Editing a minibinder against a Pseudoruegeria MarR family protein

The target is a MarR family protein from Pseudoruegeria, or possibly one domain of it: MTDEIKIDPPLNTIRGLVQDVVEHMDTLAQQIRDKEGSMAVRPSDIRTLQHIVRRPRTLNDLSEAQGISRQAAHSSVQRLLEKGLIEFDFVEGSKRDKVARMSKLGHELRTKHSRSFMAAEERIAEIIGREKLEDLRATLEKIAREF

We start from this minibinder: SALSIEEHVEKVERNIKEAKGDTSAYEPQYKVVLKKFKLYKKALKEGASKEAVEELKFELKSAIGLFNLLRERALREAAERAQ

Predicted starting complex, target first:
Amino acid sequence: MTDEIKIDPPLNTIRGLVQDVVEHMDTLAQQIRDKEGSMAVRPSDIRTLQHIVRRPRTLNDLSEAQGISRQAAHSSVQRLLEKGLIEFDFVEGSKRDKVARMSKLGHELRTKHSRSFMAAEERIAEIIGREKLEDLRATLEKIAREF
Amino acid sequence: SALSIEEHVEKVERNIKEAKGDTSAYEPQYKVVLKKFKLYKKALKEGASKEAVEELKFELKSAIGLFNLLRERALREAAERAQ
């Protein structure tokens, strides 16, 4: 290691900016859930649920989709399973391949949490306006679909 | 306004004590809330690390939330049976 402090990394990269916004949104959403007595859920487990609500997923699918180790995906699924928020189901035609799917209780939690997610988006709309927020949504959807 | 974690536990206790119907769907979770609350309070009293206290507080908040979710479901289902 040299004796010099390296210059600052770029602070305005898209990845860095998106990370900062996600952290602000997660903080606000958790403050609202705490205020309402809603179930506290780790940010990593919220991400797991977000993938599962879109479609049932194997552990390998979750590991790949989130860029996390299989062990981290397993731990997240186990926490959610223990709370009854997800269930395992067998893949059609397989007795060994299992997919995690959202349980009825998990869907109910998602509905109850919708206000915290809406509040985070409303805060963004206060900063940049509704039109720009909806443009941002469309842009992010295109990137996510085609990446 | 915002309730403290202690006030949320008190609300859970009232919801059990003042329940007018079957509590079997959520009473076991009430016992989990009480156990986690005792652990949280003990950690505070004994001066446990900030990390340990925050983990216990997180688990308590999660347990309270699960109680609320189960109770709301049970009440909704009872109302549907009564019309």

The structures and binding effects here are all computed rather than measured, so they may be mistaken.

Step 1. We begin on the binder's third helix, with phenylalanine in place of Leu70 and lysine in place of Arg76. The leucine rests against the target's Leu105, and the arginine forms a salt bridge with the target's Glu108. Predicted affinity is lower, so the starting design remains the parent, the design we edit next. The variant has no reliable bound structure to inspect. The ring may be too bulky, or the lysine too short, but we cannot separate the two.

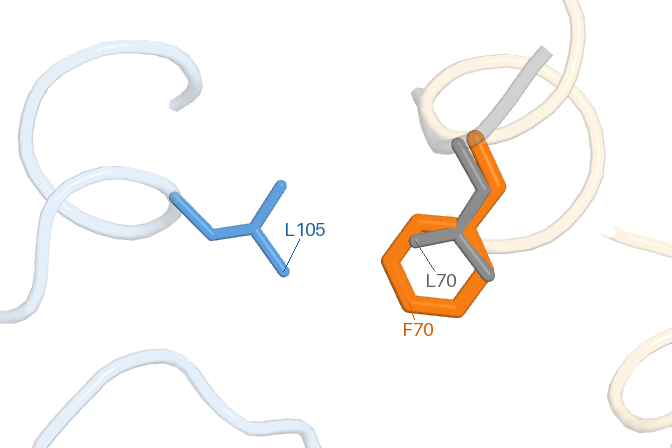
Phenylalanine in place of binder Leu70 near target Leu105, with the old side chain gray, the new one orange and the target's residues blue. Throughout, dashed lines are the polar contacts of just the one model drawn; only those that persist from model to model count as bonds in the text.

Step 2. On the same helix, we put tryptophan in place of Phe58 and phenylalanine in place of Ser62. Phe58 lies against the target's Ala40, Val41 and Arg42, while Ser62 hydrogen-bonds to the backbone of that alanine. This design outperforms the parent in silico by a wide margin and becomes the new parent. Trp58 keeps the old contacts and extends to the target's Pro43. Phe62 settles among the target's Met39, Val41, Leu85, Leu109 and Lys83. The binder's Leu66 and Leu69 shift their contacts, and its Glu59 loses a salt bridge to target Arg42. Burying more nonpolar surface probably outweighs the lost polar bonds, though the two rings share the credit.

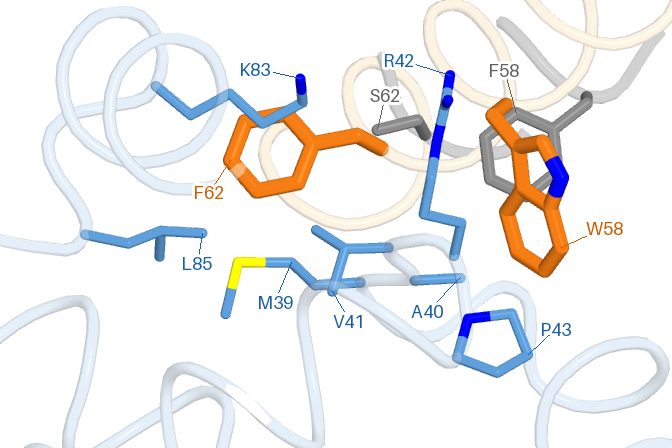
Tryptophan in place of binder Phe58 and phenylalanine in place of Ser62, with target Met39, Ala40, Val41, Arg42, Pro43, Lys83 and Leu85.

Step 3. Now we try methionine in place of His8, on the binder's first helix, and serine in place of Phe62. The histidine hydrogen-bonds to the backbone of the target's Asp34, and the phenylalanine occupies the patch we just saw. The pair is predicted to be severely damaging, and we discard it. No dependable complex emerges. Removing the ring from its hydrophobic surroundings is a plausible cause, although the methionine may contribute.

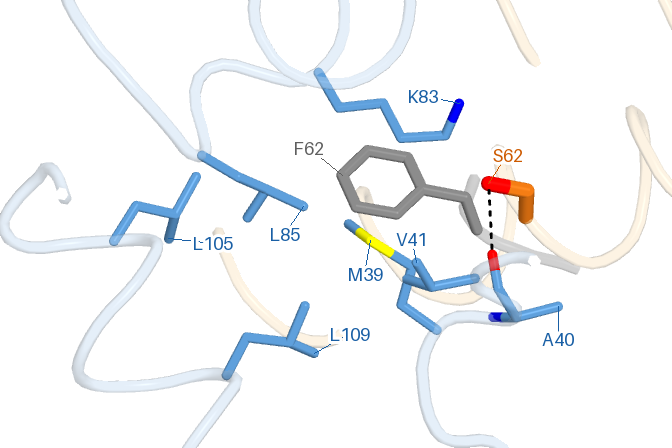
Serine in place of binder Phe62, with target Met39, Ala40, Val41, Lys83, Leu85, Leu105 and Leu109.

Step 4. Here the third helix gets methionine in place of Lys61 and aspartate in place of Glu72. The old residues form salt bridges with the target's Asp34 and Lys112, respectively. Predicted affinity is about the same, and the parent stays. Met61 only grazes the target's Asp34 and nearby loop, and Asp72 makes no lasting contact. Meanwhile, the binder's Leu3 and His8 pick up hydrogen bonds to Asp34. Either these compensate, or the lost bridges are worth little, as is common where charges are exposed to water.

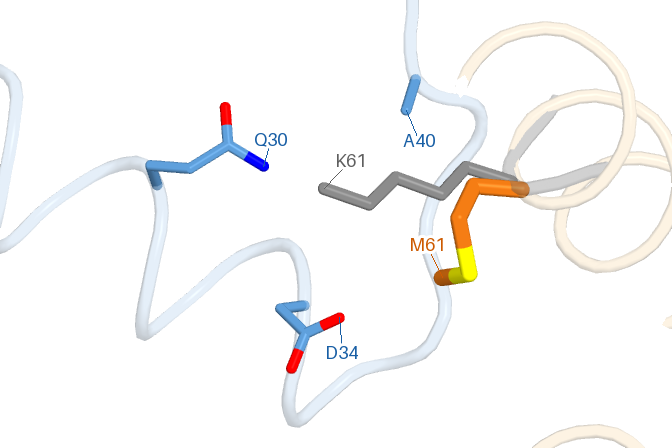
Methionine in place of binder Lys61, with target Gln30, Asp34 and Ala40.

Step 5. Aspartate in place of Glu72 appears again, this time with serine in place of Glu55, also on the third helix. Glu72 pairs with the target's Lys112, and Glu55 with its Arg42. The variant scores level with the parent and is not carried forward. Ser55 still hydrogen-bonds to the arginine, while Asp72 again has no steady partner. A neutral polar group seems sufficient at position 55, and the bridge from position 72 looks dispensable.

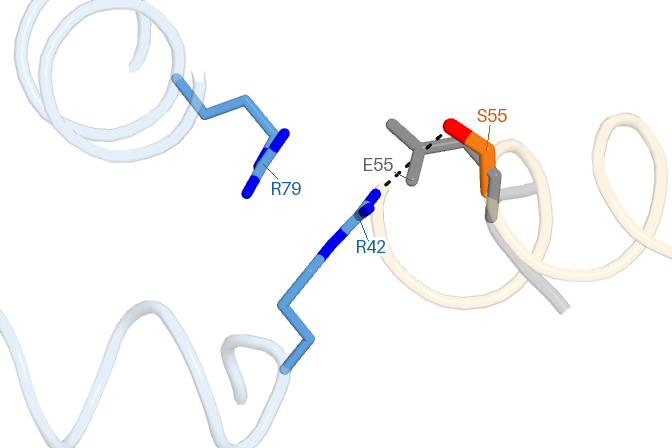
Serine in place of binder Glu55, with target Arg42 and Arg79.

Step 6. Next come proline in place of Ser1 and histidine in place of Phe62. The serine, at the binder's tip, just brushes the target's Lys35, whereas the phenylalanine nestles against the target's Met39 and its hydrophobic neighbors. Predicted affinity is much lower, and we keep the parent. The binding geometry becomes uncertain. Histidine is aromatic, but smaller and more polar, so it probably suits this patch poorly. We cannot rule out an effect of the proline.

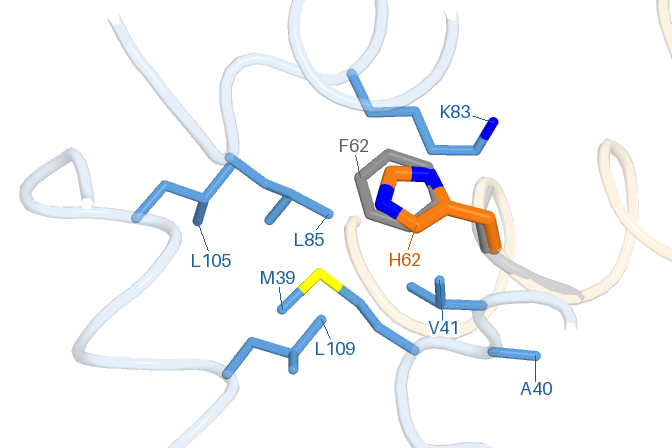
Histidine in place of binder Phe62, with target Met39, Ala40, Val41, Lys83, Leu85, Leu105 and Leu109.

Step 7. This is a single edit, glutamine in place of His8, the first-helix residue that hydrogen-bonds to the backbone of target Asp34. It is predicted to be tolerated, with no real gain, so the parent stands. Gln8 leans against Asp34 without that bond. The binder's Leu3 gains contact with target Lys35, while its Leu66 loses target Met39. These exchanges apparently balance, which suggests that the histidine's hydrogen bond is not essential.

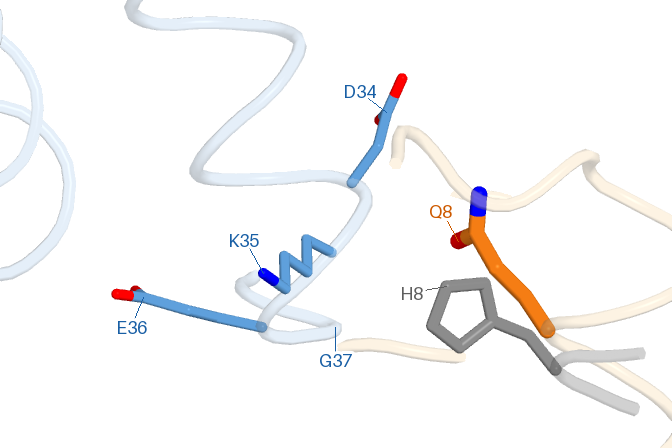
Glutamine in place of binder His8, with target Asp34, Lys35, Glu36 and Gly37.

Step 8. Back on the third helix, we have tyrosine in place of Lys61 and methionine in place of Leu69. The lysine pairs with the target's Asp34, and the leucine touches its Met39 and Glu108. The result scores below the parent, and we drop it. Tyr61 only skims the target's Ser38 and Ala40, and Met69 trades target Met39 for Leu105. The salt bridge is gone, but step 4 lost it at no apparent net cost. Perhaps a bulky ring with little to lie against fits poorly, but the contacts do not settle which edit is responsible.

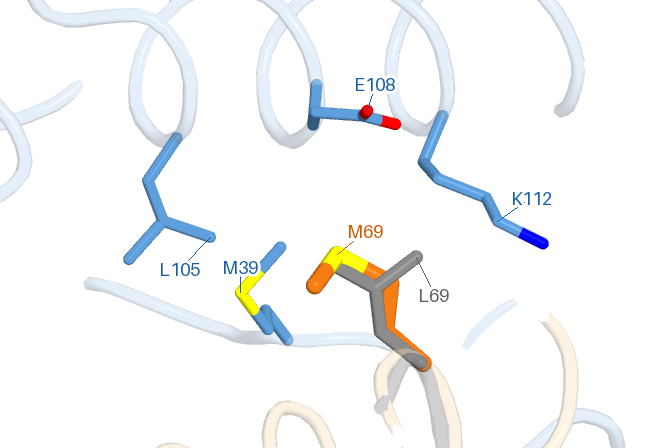
Methionine in place of binder Leu69, with target Met39, Leu105, Glu108 and Lys112.

Step 9. At the binder's N-terminus, we put asparagine in place of Ser1 and threonine in place of Ala2. Both old residues make only glancing contact with the target's Lys35. In silico, the variant performs much like the parent, which we retain. The new side chains touch that lysine just as lightly, so this end of the chain probably contributes little.

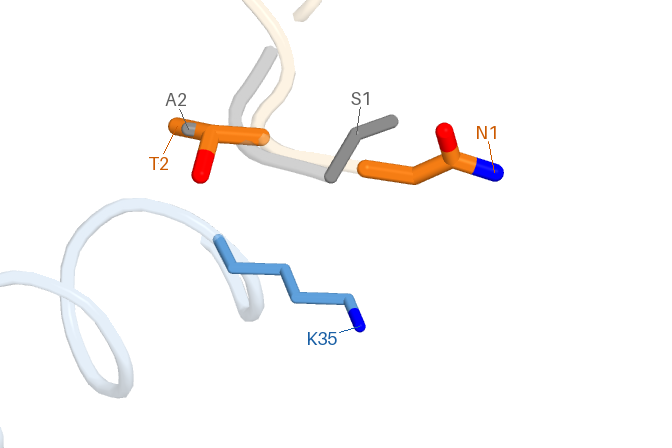
Asparagine in place of binder Ser1 and threonine in place of Ala2, with target Lys35.

Step 10. Consider methionine in place of Arg73, a third-helix residue that forms a salt bridge with the target's Glu108. The edit is predicted to be highly damaging and goes no further. Met73 has no stable contact with the target. Methionine is long and flexible like arginine, but uncharged, so the likely cause is the missing positive charge opposite Glu108. With just one edit, we can assign the effect to this position: salt bridges at this interface are not all equally expendable.

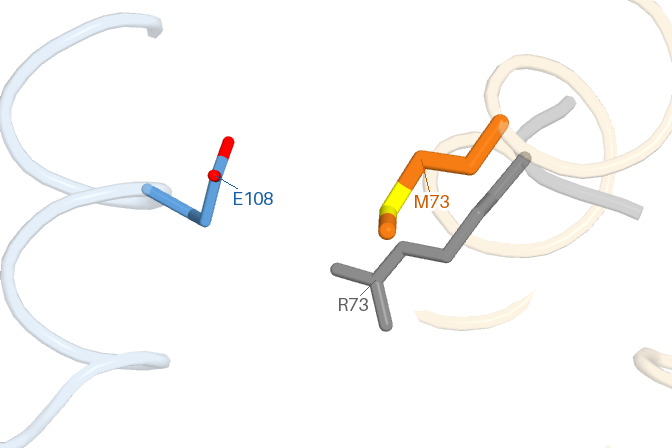
Methionine in place of binder Arg73, with target Glu108.

Step 11. One helical turn away, we try aspartate in place of Leu69, which lies against the target's Met39 and Glu108. Predicted affinity hardly moves, and the parent is unchanged. Asp69 instead meets the target's Lys112 and forms a salt bridge with it. The new ion pair may repay the lost packing, so this position does not seem to require a hydrophobic residue.

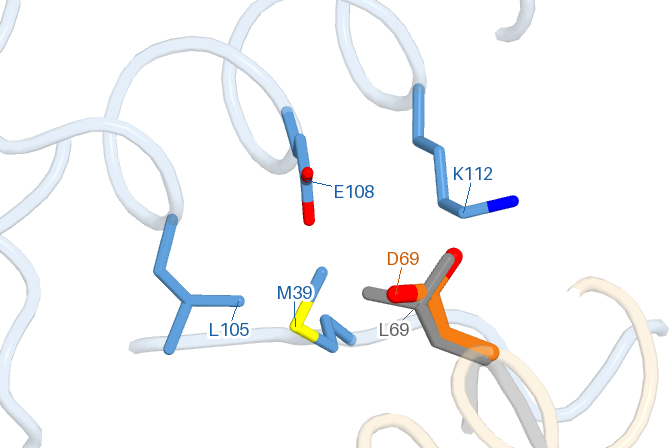
Aspartate in place of binder Leu69, with target Met39, Leu105, Glu108 and Lys112.

Step 12. We now combine glutamine in place of His8 with lysine in place of Arg73. The histidine bonds to the backbone of target Asp34, and the arginine pairs with target Glu108. This design scores above the parent and takes over from it. Lys73 preserves the salt bridge, Gln8 rests on Asp34, and the binder's Lys11 gains a hydrogen bond to the backbone of target Lys35. The binder's Leu66 and Leu69 give up some packing. Since the glutamine alone was neutral in step 7, the gain probably comes from Lys73 or from the combination.

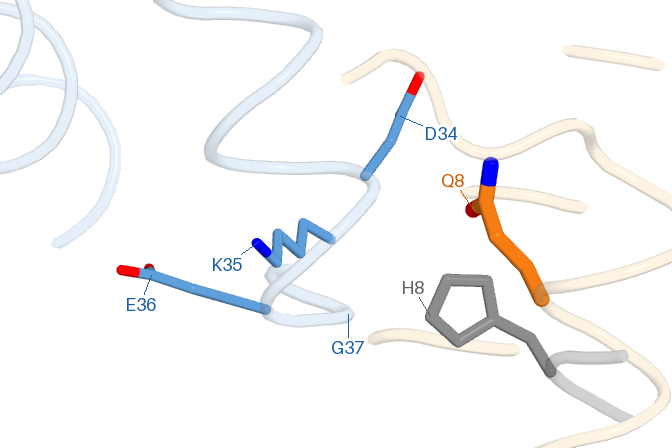
Glutamine in place of binder His8, with target Asp34, Lys35, Glu36 and Gly37.

Step 13. On the first helix, we put glutamine in place of Lys11, the residue now bonded to the backbone of target Lys35. The variant underperforms in silico, so we keep the lysine. Gln11 finds no steady partner, and the binder's Gln8 loses contact with target Asp34. Lysine's reach and charge probably suit a backbone carbonyl at the end of this target helix, helping to hold the binder's first helix alongside.

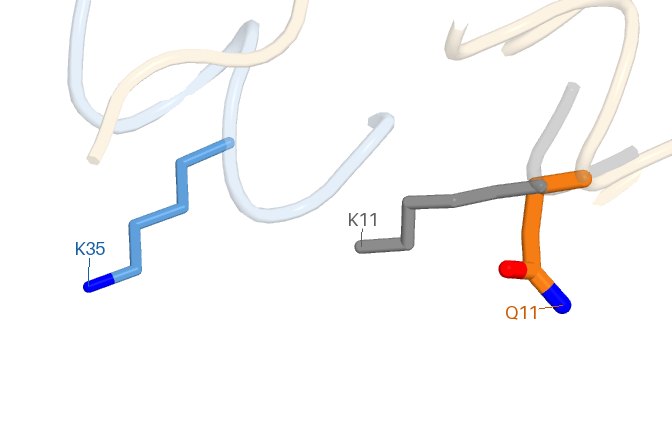
Glutamine in place of binder Lys11, with target Lys35.

Step 14. In the middle of the third helix, we try leucine in place of Ile64 and alanine in place of Gly65. The isoleucine grazes the target's Gly37, and the glycine lightly touches its loop from Gly37 to Met39. Predicted affinity is far lower, and both edits are discarded. Leu64 makes no steady contact, and Ala65 just brushes target Met39 and Ala40. Farther away, the binder's Gln8 and Lys11 lose their partners, and its Trp58 loses target Gln30. Even one added methyl group may push the helix off the loop, though the reshaped side chain at position 64 could also be responsible.

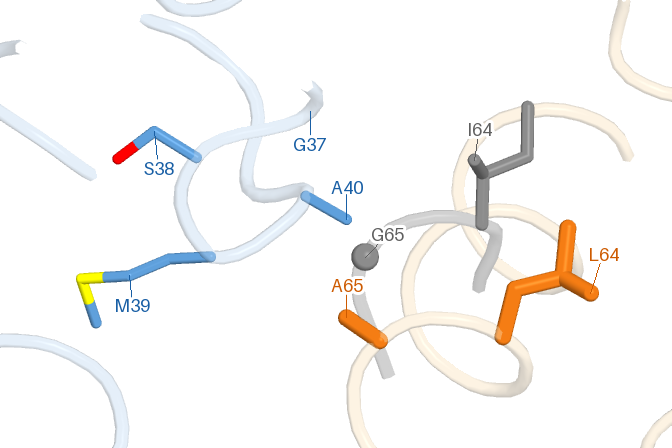
Leucine in place of binder Ile64 and alanine in place of Gly65, with target Gly37, Ser38, Met39 and Ala40.

Step 15. Here we have glycine in place of Lys61 and leucine in place of Phe62. The lysine bridges to the target's Asp34, and the ring contacts its Met39, Lys83, Leu85 and Leu109. The variant scores far below the parent, which stays. No trustworthy bound structure is found. Leucine is hydrophobic but may fill the patch less fully, and glycine tends to weaken a helix, so either edit could contribute.

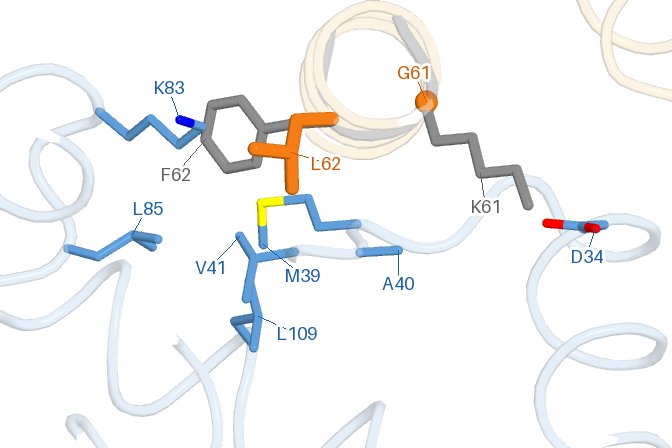
Glycine in place of binder Lys61 and leucine in place of Phe62, laid onto the parent's pose, with target Asp34, Met39, Ala40, Val41, Lys83, Leu85 and Leu109.

Step 16. We put lysine in place of Asn15, a first-helix residue with no steady target contact. The edit is predicted to be advantageous, and we keep it. Lys15 has no steady target contact either, although the binder's Leu69 regains its contact with target Glu108. The contacts do not really explain the gain. Lysine favors helices more than asparagine does, so the effect may be indirect.

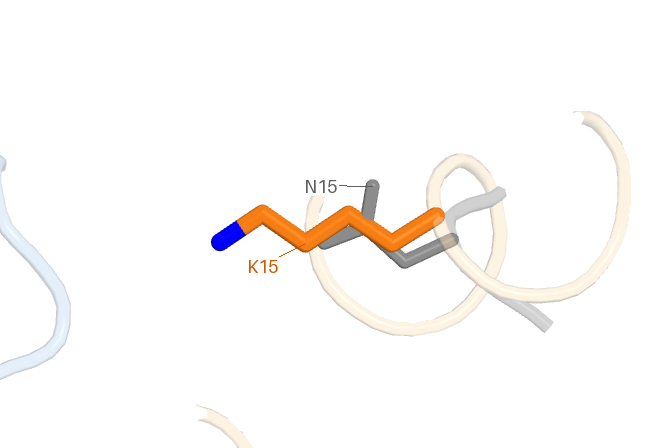
Lysine in place of binder Asn15, with no target residue close enough to be drawn.

That gives us the best design overall, carrying Trp58 and Phe62 from step 2, Gln8 and Lys73 from step 12, and Lys15 from step 16. Its modelled interface is confident, and its predicted affinity is much higher than that of the starting design.

Here is its sequence: SALSIEEQVEKVERKIKEAKGDTSAYEPQYKVVLKKFKLYKKALKEGASKEAVEELKWELKFAIGLFNLLREKALREAAERAQ

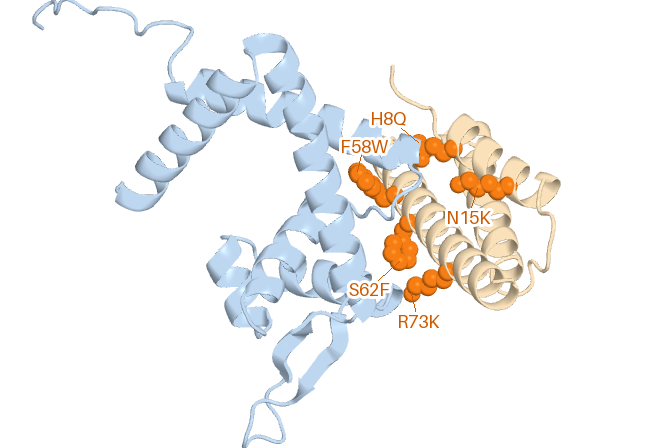
The final complex, with the target pale blue, the binder pale orange and the side chains that differ from the start as orange spheres.

So what does this target want from a binder? The predictions favor two large aromatic residues on the third helix: tryptophan at position 58, against the target's Gln30 and its stretch from Ala40 to Pro43, and phenylalanine at 62, against the target's Met39, Lys83, Leu85 and Leu109. They also favor a positive charge at binder position 73, facing target Glu108, and lysine at 11, reaching the backbone of target Lys35. Lysine at binder position 15 appears to help from outside the interface. There is more freedom at binder positions 1, 2, 8, 55 and 72, and aspartate is tolerated at 69.

The predictions argue against removing the charge at position 73 or replacing Lys11 with glutamine. They also discourage smaller or more polar residues at 62, and changes to Ile64 and Gly65, where the helix passes close to the target's loop, although those edits were only tested in pairs.